Interviewer: The target is a DUF2622 domain-containing protein from Pseudomonadota: MASFTVRIVLKDGDWDDYEKLYARMEMKGFSKEIEGSSGQVYELPDAEYIFDGAATREDVFEKAKAAAGGVGPKYSILVTESKGRTWCGLEKA

The starting nanobody, numbered sequentially along its chain, is: QLQLVESGGGLVQAGGSMRLSCAASGSISDYIMGWHRQAPGKQRELVAAIFLGVTEYDDSVKGRFTISRDNTKNTVYLQMNSLKVEDTAVYYCARREAGSSEYDYWGQGTQVTVSS

Folding the sequences together gives this model.
């Protein structure tokens, strides 16, 4: 079981483009939410997602690329295998 | 507990069309809804999914099948055109929460048989 953080930026994307990206990412098993140690769920920063599963970094990248490629704008993708995350200031979900 | 009930299956000749319906006992508007199928001797596979107006399709059905939903009727549809013998399977409606990788509610399935 591995965990990944994925950042996707849509070049010149508007709000509707990012909403479409969200729907496509969720359909591919990515989440924009993260659960803290207290059980409280938070929304990740804009353009950030997580993926948890038995997958390689390359598998996760291809899934993210498929999701982003269907939105319209040009995009950039960064996939990082994560050993842990620390945050502050996220919106409660 | 959510219940999903498929209908509309039956026998159809190759090249024909058929529409499946999936009636949900509760709201489906905030969920990913999918149609899966299982042919004899094969594993269940995702055919089509819909979330927030966005659709995805297995490559084998693109251009022939259309998933849609009516949130006011809590119903999901699968319009199947240009049917082929290899589309013969039991078709299942399923629900998945956003953020989850697994479908948590399944219908009992409806048989679709395509004859040559």
């Amino acid at each position: 079981m591995a965990s990944f953080t994925v950042r996707i930026v849509l070049k010149d994307g508007d709000w509707d483009d990012y909403e479409k990206l969200y729907a496509r990412m969720e359909m591919k098993g990515f989440s924009k939410e993260i659960e803290g140690s207290s059980g409280q769920v938070y929304e990740l920063p804009d353009a950030e997602y997580i993926f948890d599963g038995a997958a390689t970094r390359e598998d996760v990248f291809e899934k993210a690329k498929a999701a982003a490629g269907g939105v319209g704008p040009k995009y950039s993708i960064l996939v990082t295998e994560s050993k842990g995350r620390t945050w502050c200031g996220l919106e409660k979900a | 507990q959510l219940q999903l009930v498929e209908s509309g299956g039956g026998l159809v000749q190759a090249g024909g069309s058929m529409r499946l319906s999936c009636a949900a006992s509760g709201s489906i508007s905030d969920y990913i809804m999918g149609w899966h199928r299982q042919a004899p001797g094969k594993q269940r596979e995702l055919v089509a999914a819909i979330f927030l107006g966005v659709t995805e399709y297995d490559d084998s059905v693109k251009g022939r099948f259309t998933i849609s939903r009516d949130n006011t009727k809590n119903t999901v549809y699968l319009q199947m055109n240009s049917l082929k013998v290899e589309d013969t399977a039991v078709y299942y409606c399923a629900r998945r929460e956003a953020g989850s990788s697994e479908y948590d509610y399944w219908g009992q399935g409806t048989q679709v048989t395509v004859s040559s």

All structures and binding effects here are computed rather than measured.

In the first trial, does the nanobody lose affinity with E56Q and R96F?

Designer: Yes, it is predicted to lose affinity. In the starting design, our template, Glu56 in CDR2 forms a salt bridge with target Lys28, while Arg96 in CDR3 hydrogen-bonds to the backbone of target Glu26 and Met27. The variant has no reliable pose, but glutamine lacks the charge and phenylalanine the donor groups, so either loss could matter.

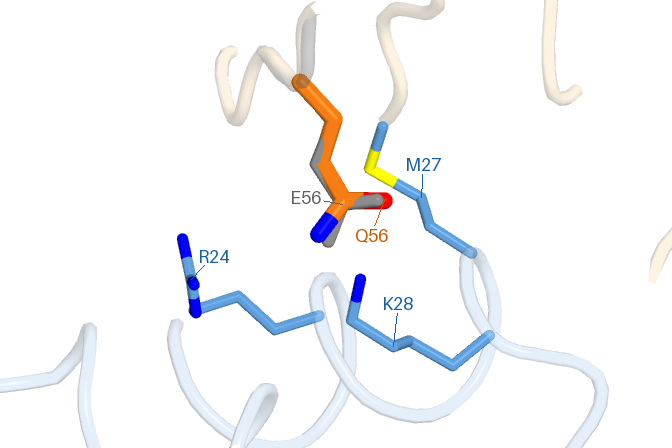
E56Q is overlaid on the template's pose, with the old side chain gray, the new one orange, and target Arg24, Met27 and Lys28 blue. Throughout, dashed lines are the polar contacts of just the one model drawn; the text counts only contacts that most of the models share.

Interviewer: How do E56F and R96Y compare with the template?

Designer: They probably underperform it. Both original residues rest against target Met27, which aromatic rings could do in principle, yet no convincing complex emerges. I infer that the rings do not make up for the original polar interactions.

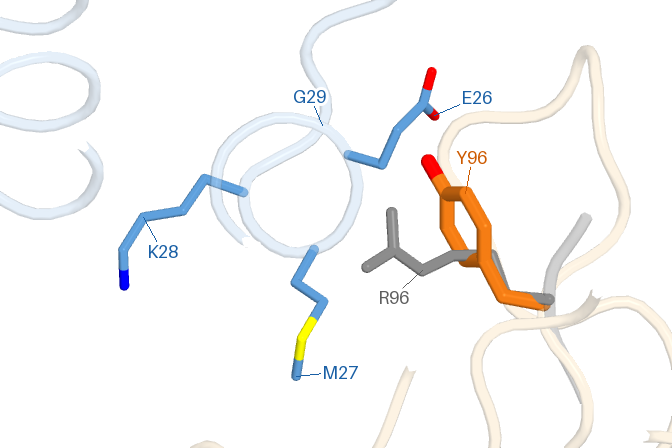
R96Y is laid onto the template's pose beside target Glu26, Met27, Lys28 and Gly29.

Interviewer: Do F51Y, L52Y and A98S strengthen the binder's hold?

Designer: No, predicted binding gets weaker. Binder Phe51 lies against Tyr22, Ala23, Glu26 and Met27 on a target helix, with Leu52 alongside and Ala98 touching target Glu26. Each substitution adds a hydroxyl, which may be costly to bury without a partner, although the variant's placement is too uncertain to confirm that.

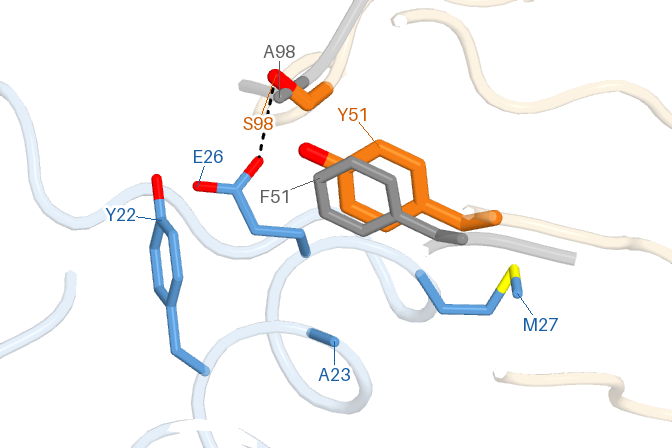
F51Y and A98S appear with target Tyr22, Ala23, Glu26 and Met27.

Interviewer: Does the variant with V54E and E56Y lose affinity?

Designer: Yes, computed affinity drops. Binder Val54 sits against target Ala23, Arg24 and Met27. Glutamate puts a charge into that largely nonpolar contact, while tyrosine at 56 removes the charge facing target Lys28. Either might explain why the variant finds no dependable fit.

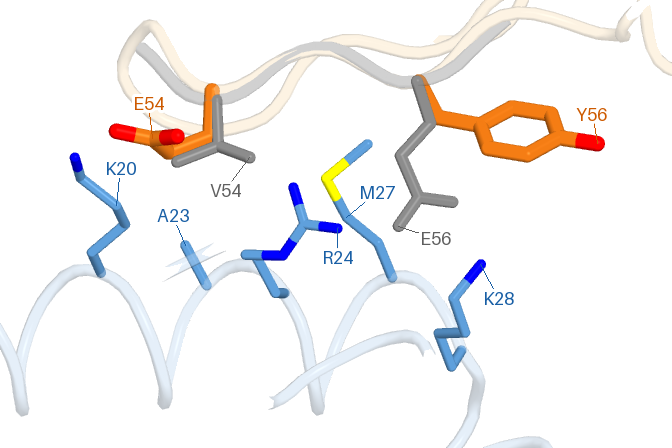
V54E and E56Y are overlaid on the template's pose near target Ala23, Arg24, Met27 and Lys28.

Interviewer: Evaluate V54T, E56Y and R96Y against the template.

Designer: The combination probably does worse. Threonine keeps valine's shape but adds polarity beside target Ala23, and the tyrosines replace both the acid paired with target Lys28 and the arginine reaching the target backbone. The new contacts are unresolved, and I cannot separate these effects.

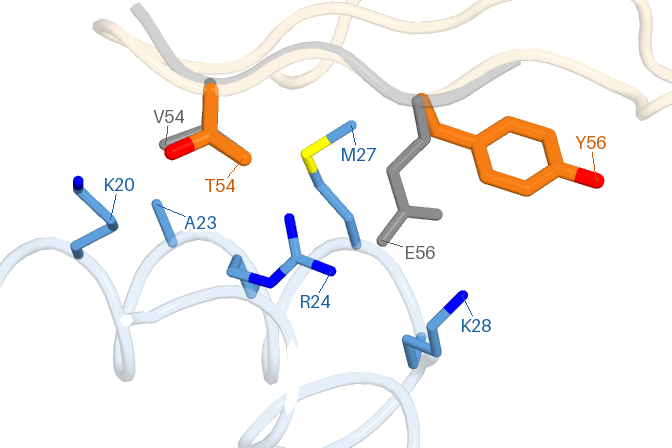
V54T and E56Y are superimposed on the template's pose by target Ala23, Arg24, Met27 and Lys28.

Interviewer: Do A49I and G99T tighten binding?

Designer: No, binding is expected to weaken. Binder Ala49 only grazes target Met27, and the backbone of Gly99 hydrogen-bonds to target Glu26. Both replacements branch close to the backbone and might crowd their surroundings, but without a trustworthy pose the contacts do not settle the cause.

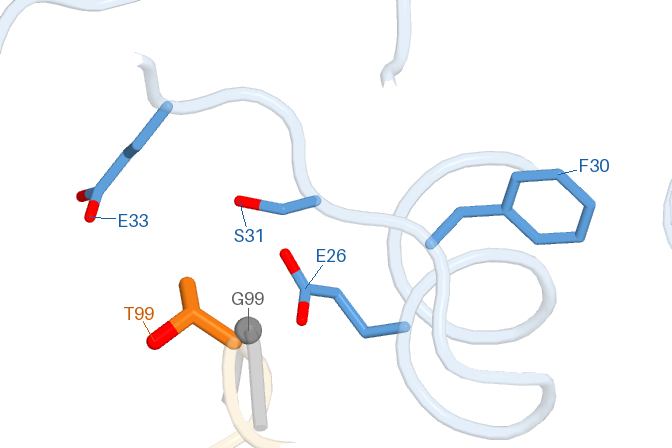
G99T is laid onto the template's pose near target Glu26, Phe30, Ser31 and Glu33.

Interviewer: Is affinity lost with L52V and E56L?

Designer: Yes, the prediction is a loss. Binder Leu52 touches target Tyr22 and Ala23, which the shorter valine may struggle to reach. Leucine at 56 could suit target Met27 but cannot pair with Lys28. That is chemical inference, since the variant cannot be placed reliably.

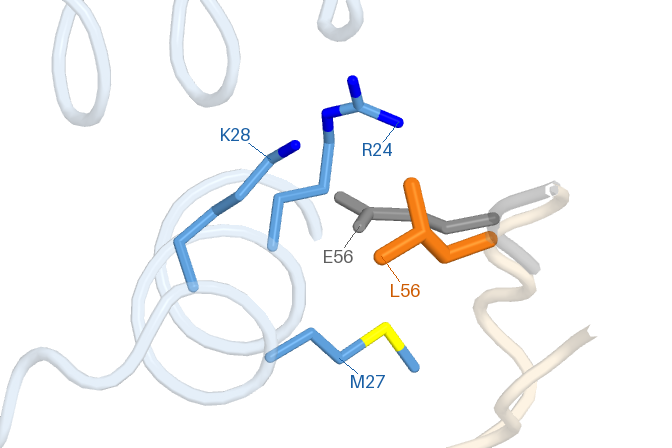
E56L is shown with target Arg24, Met27 and Lys28.

Interviewer: How does the design fare with I32K, F51N and G99K?

Designer: It probably falls short of the template. Ile32 in CDR1 and Phe51 in CDR2 both lean on target Glu26 and Met27. Lysines might seem suited to a nearby glutamate, but no clear binding arrangement appears, possibly because the hydrophobic cover over that methionine is removed.

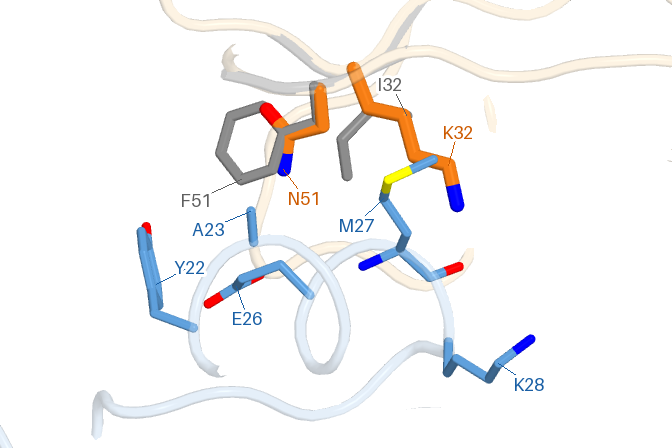
F51N and I32K are overlaid on the template's pose beside target Tyr22, Ala23, Glu26 and Met27.

Interviewer: Do F51Q and G99H give a stronger hold?

Designer: No, the modelled hold is weaker, and its geometry is uncertain. Glutamine replaces a broad ring on the target helix with a flexible, polar side chain. Losing that ring is a plausible cause, although histidine could also disturb the backbone bond from binder position 99 to target Glu26.

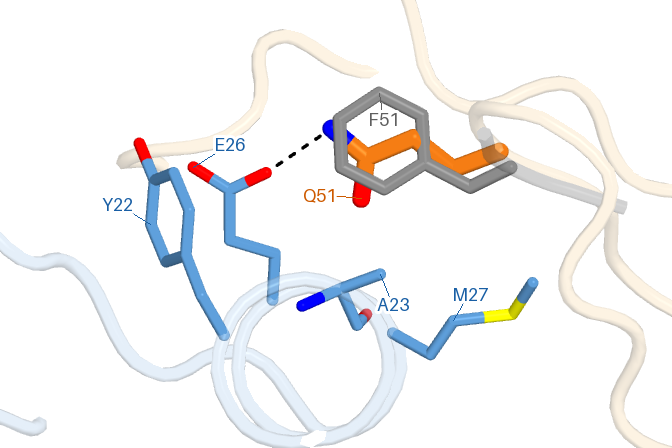
F51Q appears beside target Tyr22, Ala23, Glu26 and Met27.

Interviewer: Does the variant with V54Y and E56D lose affinity?

Designer: No, it gains predicted affinity and becomes the template. Where Val54 touched target Ala23, Arg24 and Met27, Tyr54 lies along Glu19, Lys20 and Ala23 and hydrogen-bonds to Glu19. Binder Asp56 keeps the negative charge and now forms salt bridges with target Arg24 as well as Lys28.

Binder Ala49 also settles against target Met27, while Arg96 loses its bond to that residue's backbone. The longer ring and shorter acid seem to match the helix better, though neither can be credited alone.

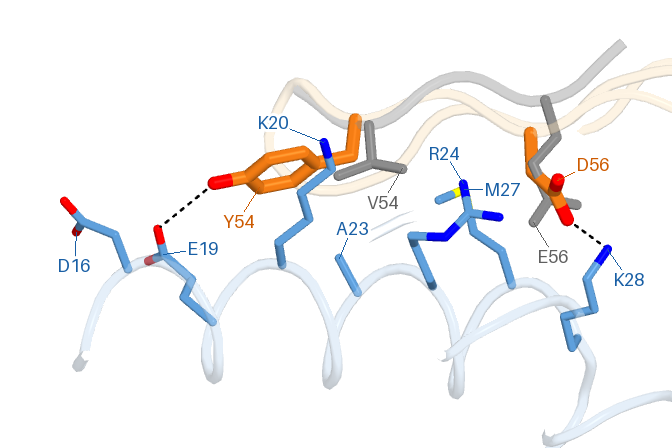
V54Y and E56D are shown with target Glu19, Lys20, Ala23, Arg24, Met27 and Lys28.

Interviewer: Evaluate I32V and R96Q against this new template.

Designer: They probably underperform it. Val32 touches target Met27 as well as Glu26, but Gln96 merely brushes Glu26 and Gly29, without arginine's backbone bond. Binder Ser101 gains contact with target Gly29, while Leu52 leaves target Ala23. The hydrogen bonds from Tyr54 to target Glu19 and from Gly99 to target Glu26 also disappear, suggesting a wider loosening.

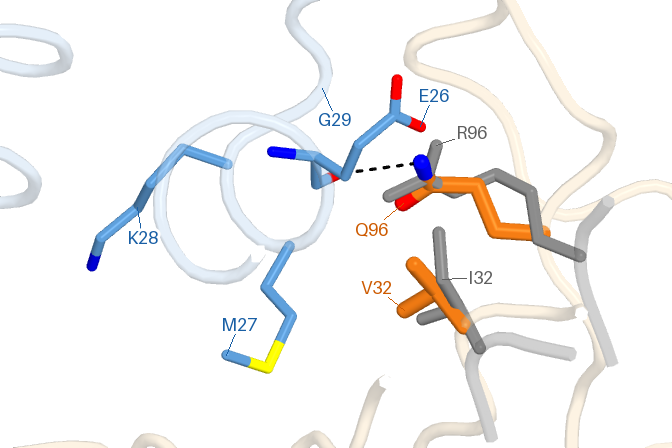
R96Q and I32V appear with target Glu26, Met27, Lys28 and Gly29.

Interviewer: Do L52W and Y54W strengthen binding?

Designer: No, predicted binding gets far weaker, with no credible pose. Binder Leu52 and Tyr54 both fit against target Ala23, where a pair of tryptophans may be too bulky. The change also removes the tyrosine hydroxyl, a good partner for target Glu19.

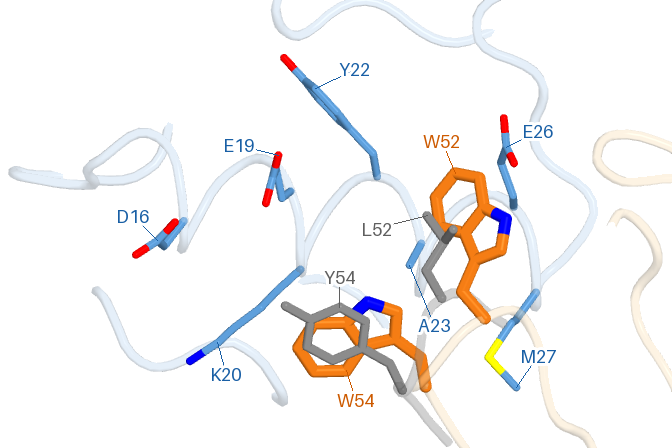
Y54W and L52W are drawn with target Glu19, Lys20, Tyr22 and Ala23.

Interviewer: Do I32L and G99N cost affinity?

Designer: Yes, a large loss is predicted. Binder Ile32 rests on target Glu26, and the Gly99 backbone bonds to the same residue. Leucine branches differently and asparagine restricts the loop more than glycine, but with the new placement unknown, the contacts do not explain so large a drop.

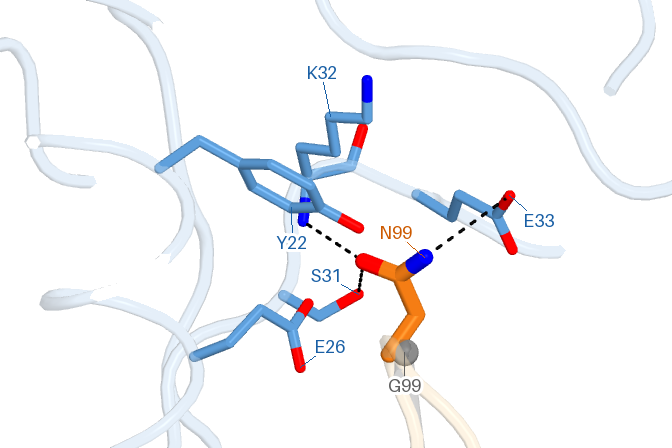
G99N is shown near target Tyr22, Glu26, Ser31 and Glu33.

Interviewer: How do I32H and Y54R measure up to the template?

Designer: They probably do far worse, and the complex is poorly defined. Histidine makes the contact with target Glu26 more polar. Arginine could in principle pair with target Glu19, but it gives up tyrosine's ring and brings positive charge near target Lys20 and Arg24, which may repel it.

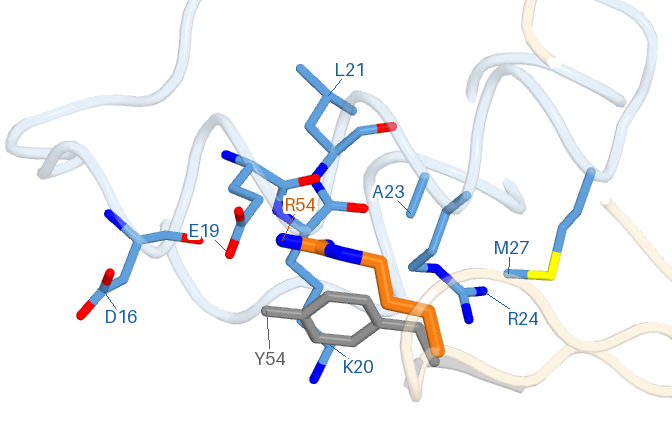
Y54R is overlaid on the template's pose by target Glu19, Lys20, Ala23 and Arg24.

Interviewer: Do I32V, E97A and G99R strengthen the hold?

Designer: Yes, predicted binding is far stronger, and all three enter the template. Arg99 trades glycine's backbone bond to target Glu26 for salt bridges with Glu33 and Glu35 on a target strand, and lies against Ser31, Glu33 and Val41. Binder Val32 adds contact with target Met27, while position 97 has no steady contact before or after.

Elsewhere, binder Arg96 gains contact with target Gly29 and a bond to the Phe30 backbone, Ser101 meets the target's own Phe51, and Leu52 leaves target Ala23. Reaching the acidic strand is an appealing explanation, and removing the negative Glu97 could help, but no substitution is isolated.

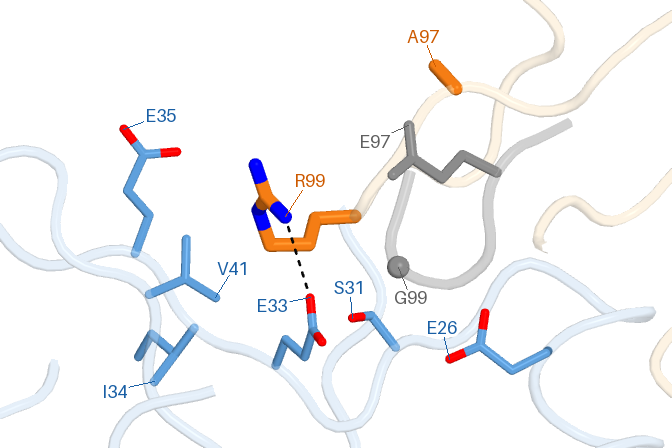
G99R and E97A appear with target Ser31, Glu33, Glu35 and Val41.

Interviewer: Does adding R96Q and A98P lose affinity?

Designer: No, computed affinity rises, and both are carried forward. Gln96 keeps the bond to the backbone of target Glu26 but gives up arginine's salt bridge to that residue, its bond to Phe30 and its contact with Gly29. Binder Ser101 loses a bond to the backbone of target Asp52, and neither alanine nor proline at 98 steadily touches the target.

These contacts do not explain the gain, though proline may stiffen CDR3 in a useful shape. R96Q is also part of a losing pair on an earlier template, so its surroundings may matter.

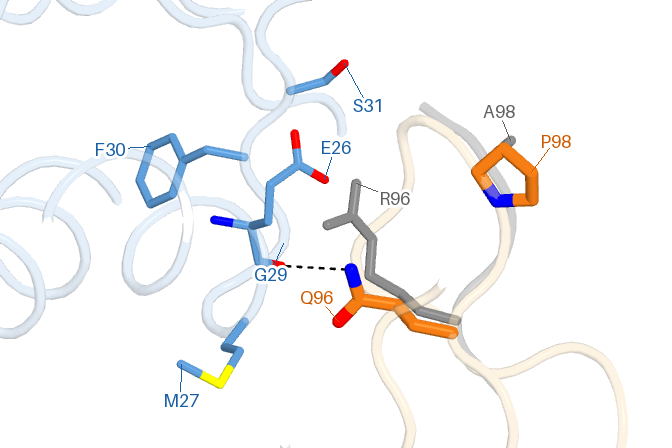
R96Q and A98P are drawn with target Glu26, Met27, Gly29 and Phe30.

Interviewer: Evaluate V32R and F51S against that template.

Designer: They probably underperform it by a wide margin. Binder Val32 and Phe51 jointly cover target Glu26 and Met27. Serine is too small to replace the ring, and arginine is long and charged, so lost nonpolar packing may be why no settled pose appears.

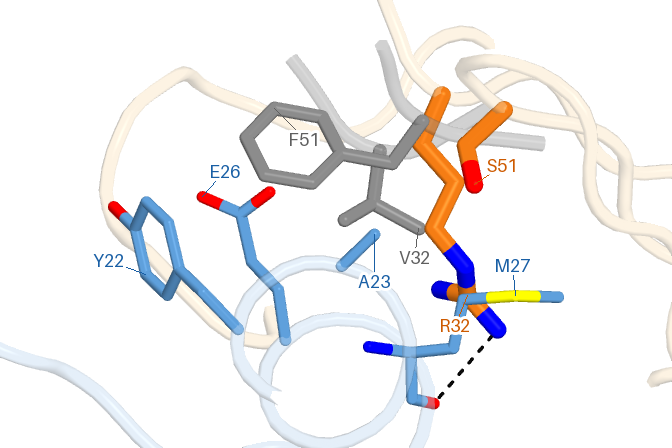
F51S and V32R are shown beside target Tyr22, Ala23, Glu26 and Met27.

Interviewer: Do V32Y, F51V and Q96T improve the grip?

Designer: No, binding is expected to be much weaker, and the new contacts are uncertain. Exchanging the large and small side chains at binder positions 32 and 51 may crowd one site and leave a gap at the other. Threonine may also be too short for glutamine's bond to the backbone of target Glu26.

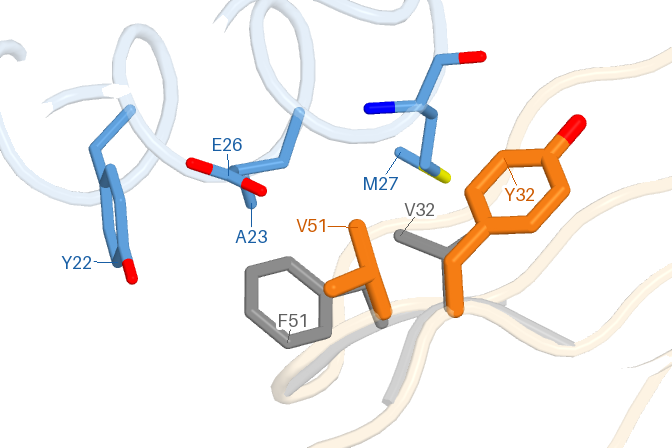
F51V and V32Y are laid onto the template's pose near target Tyr22, Ala23, Glu26 and Met27.

Interviewer: Which design is best overall?

Designer: The one carrying I32V, V54Y, E56D, R96Q, E97A, A98P and G99R, which has a confidently modelled interface and is predicted to bind far better than the start: QLQLVESGGGLVQAGGSMRLSCAASGSISDYVMGWHRQAPGKQRELVAAIFLGYTDYDDSVKGRFTISRDNTKNTVYLQMNSLKVEDTAVYYCARQAPRSSEYDYWGQGTQVTVSS

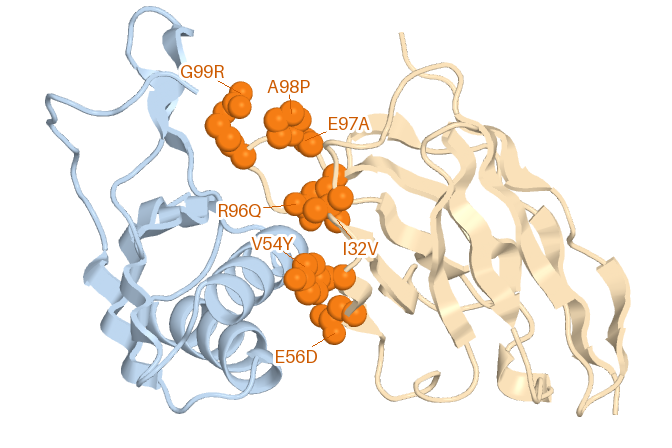
The whole final complex shows the target in pale blue and the binder in pale orange, with side chains that differ from the start as orange spheres.

Interviewer: What does this target want from a binder?

Designer: The predictions favor a nonpolar center on the target helix around Tyr22, Ala23, Glu26 and Met27, supplied by the binder's Phe51 ring with the aliphatic Val32, Ala49 and Leu52. Around it they favor matched polar groups: tyrosine at 54 for target Glu19, aspartate at 56 for target Arg24 and Lys28, and arginine at 99 for target Glu33 and Glu35. CDR3 also offers a donor at 96 to the backbone of target Glu26 and a small Ser101 against target Gly29 and Phe51, while Ala97 and Pro98 may act indirectly.

They disfavor designs that replace binder Phe51, remove the acid at 56, put large or charged residues at 32 or aromatics at 96, or load CDR2 with tryptophans. Because the substitutions always come in groups, these preferences are firmer for the combinations than for any single residue.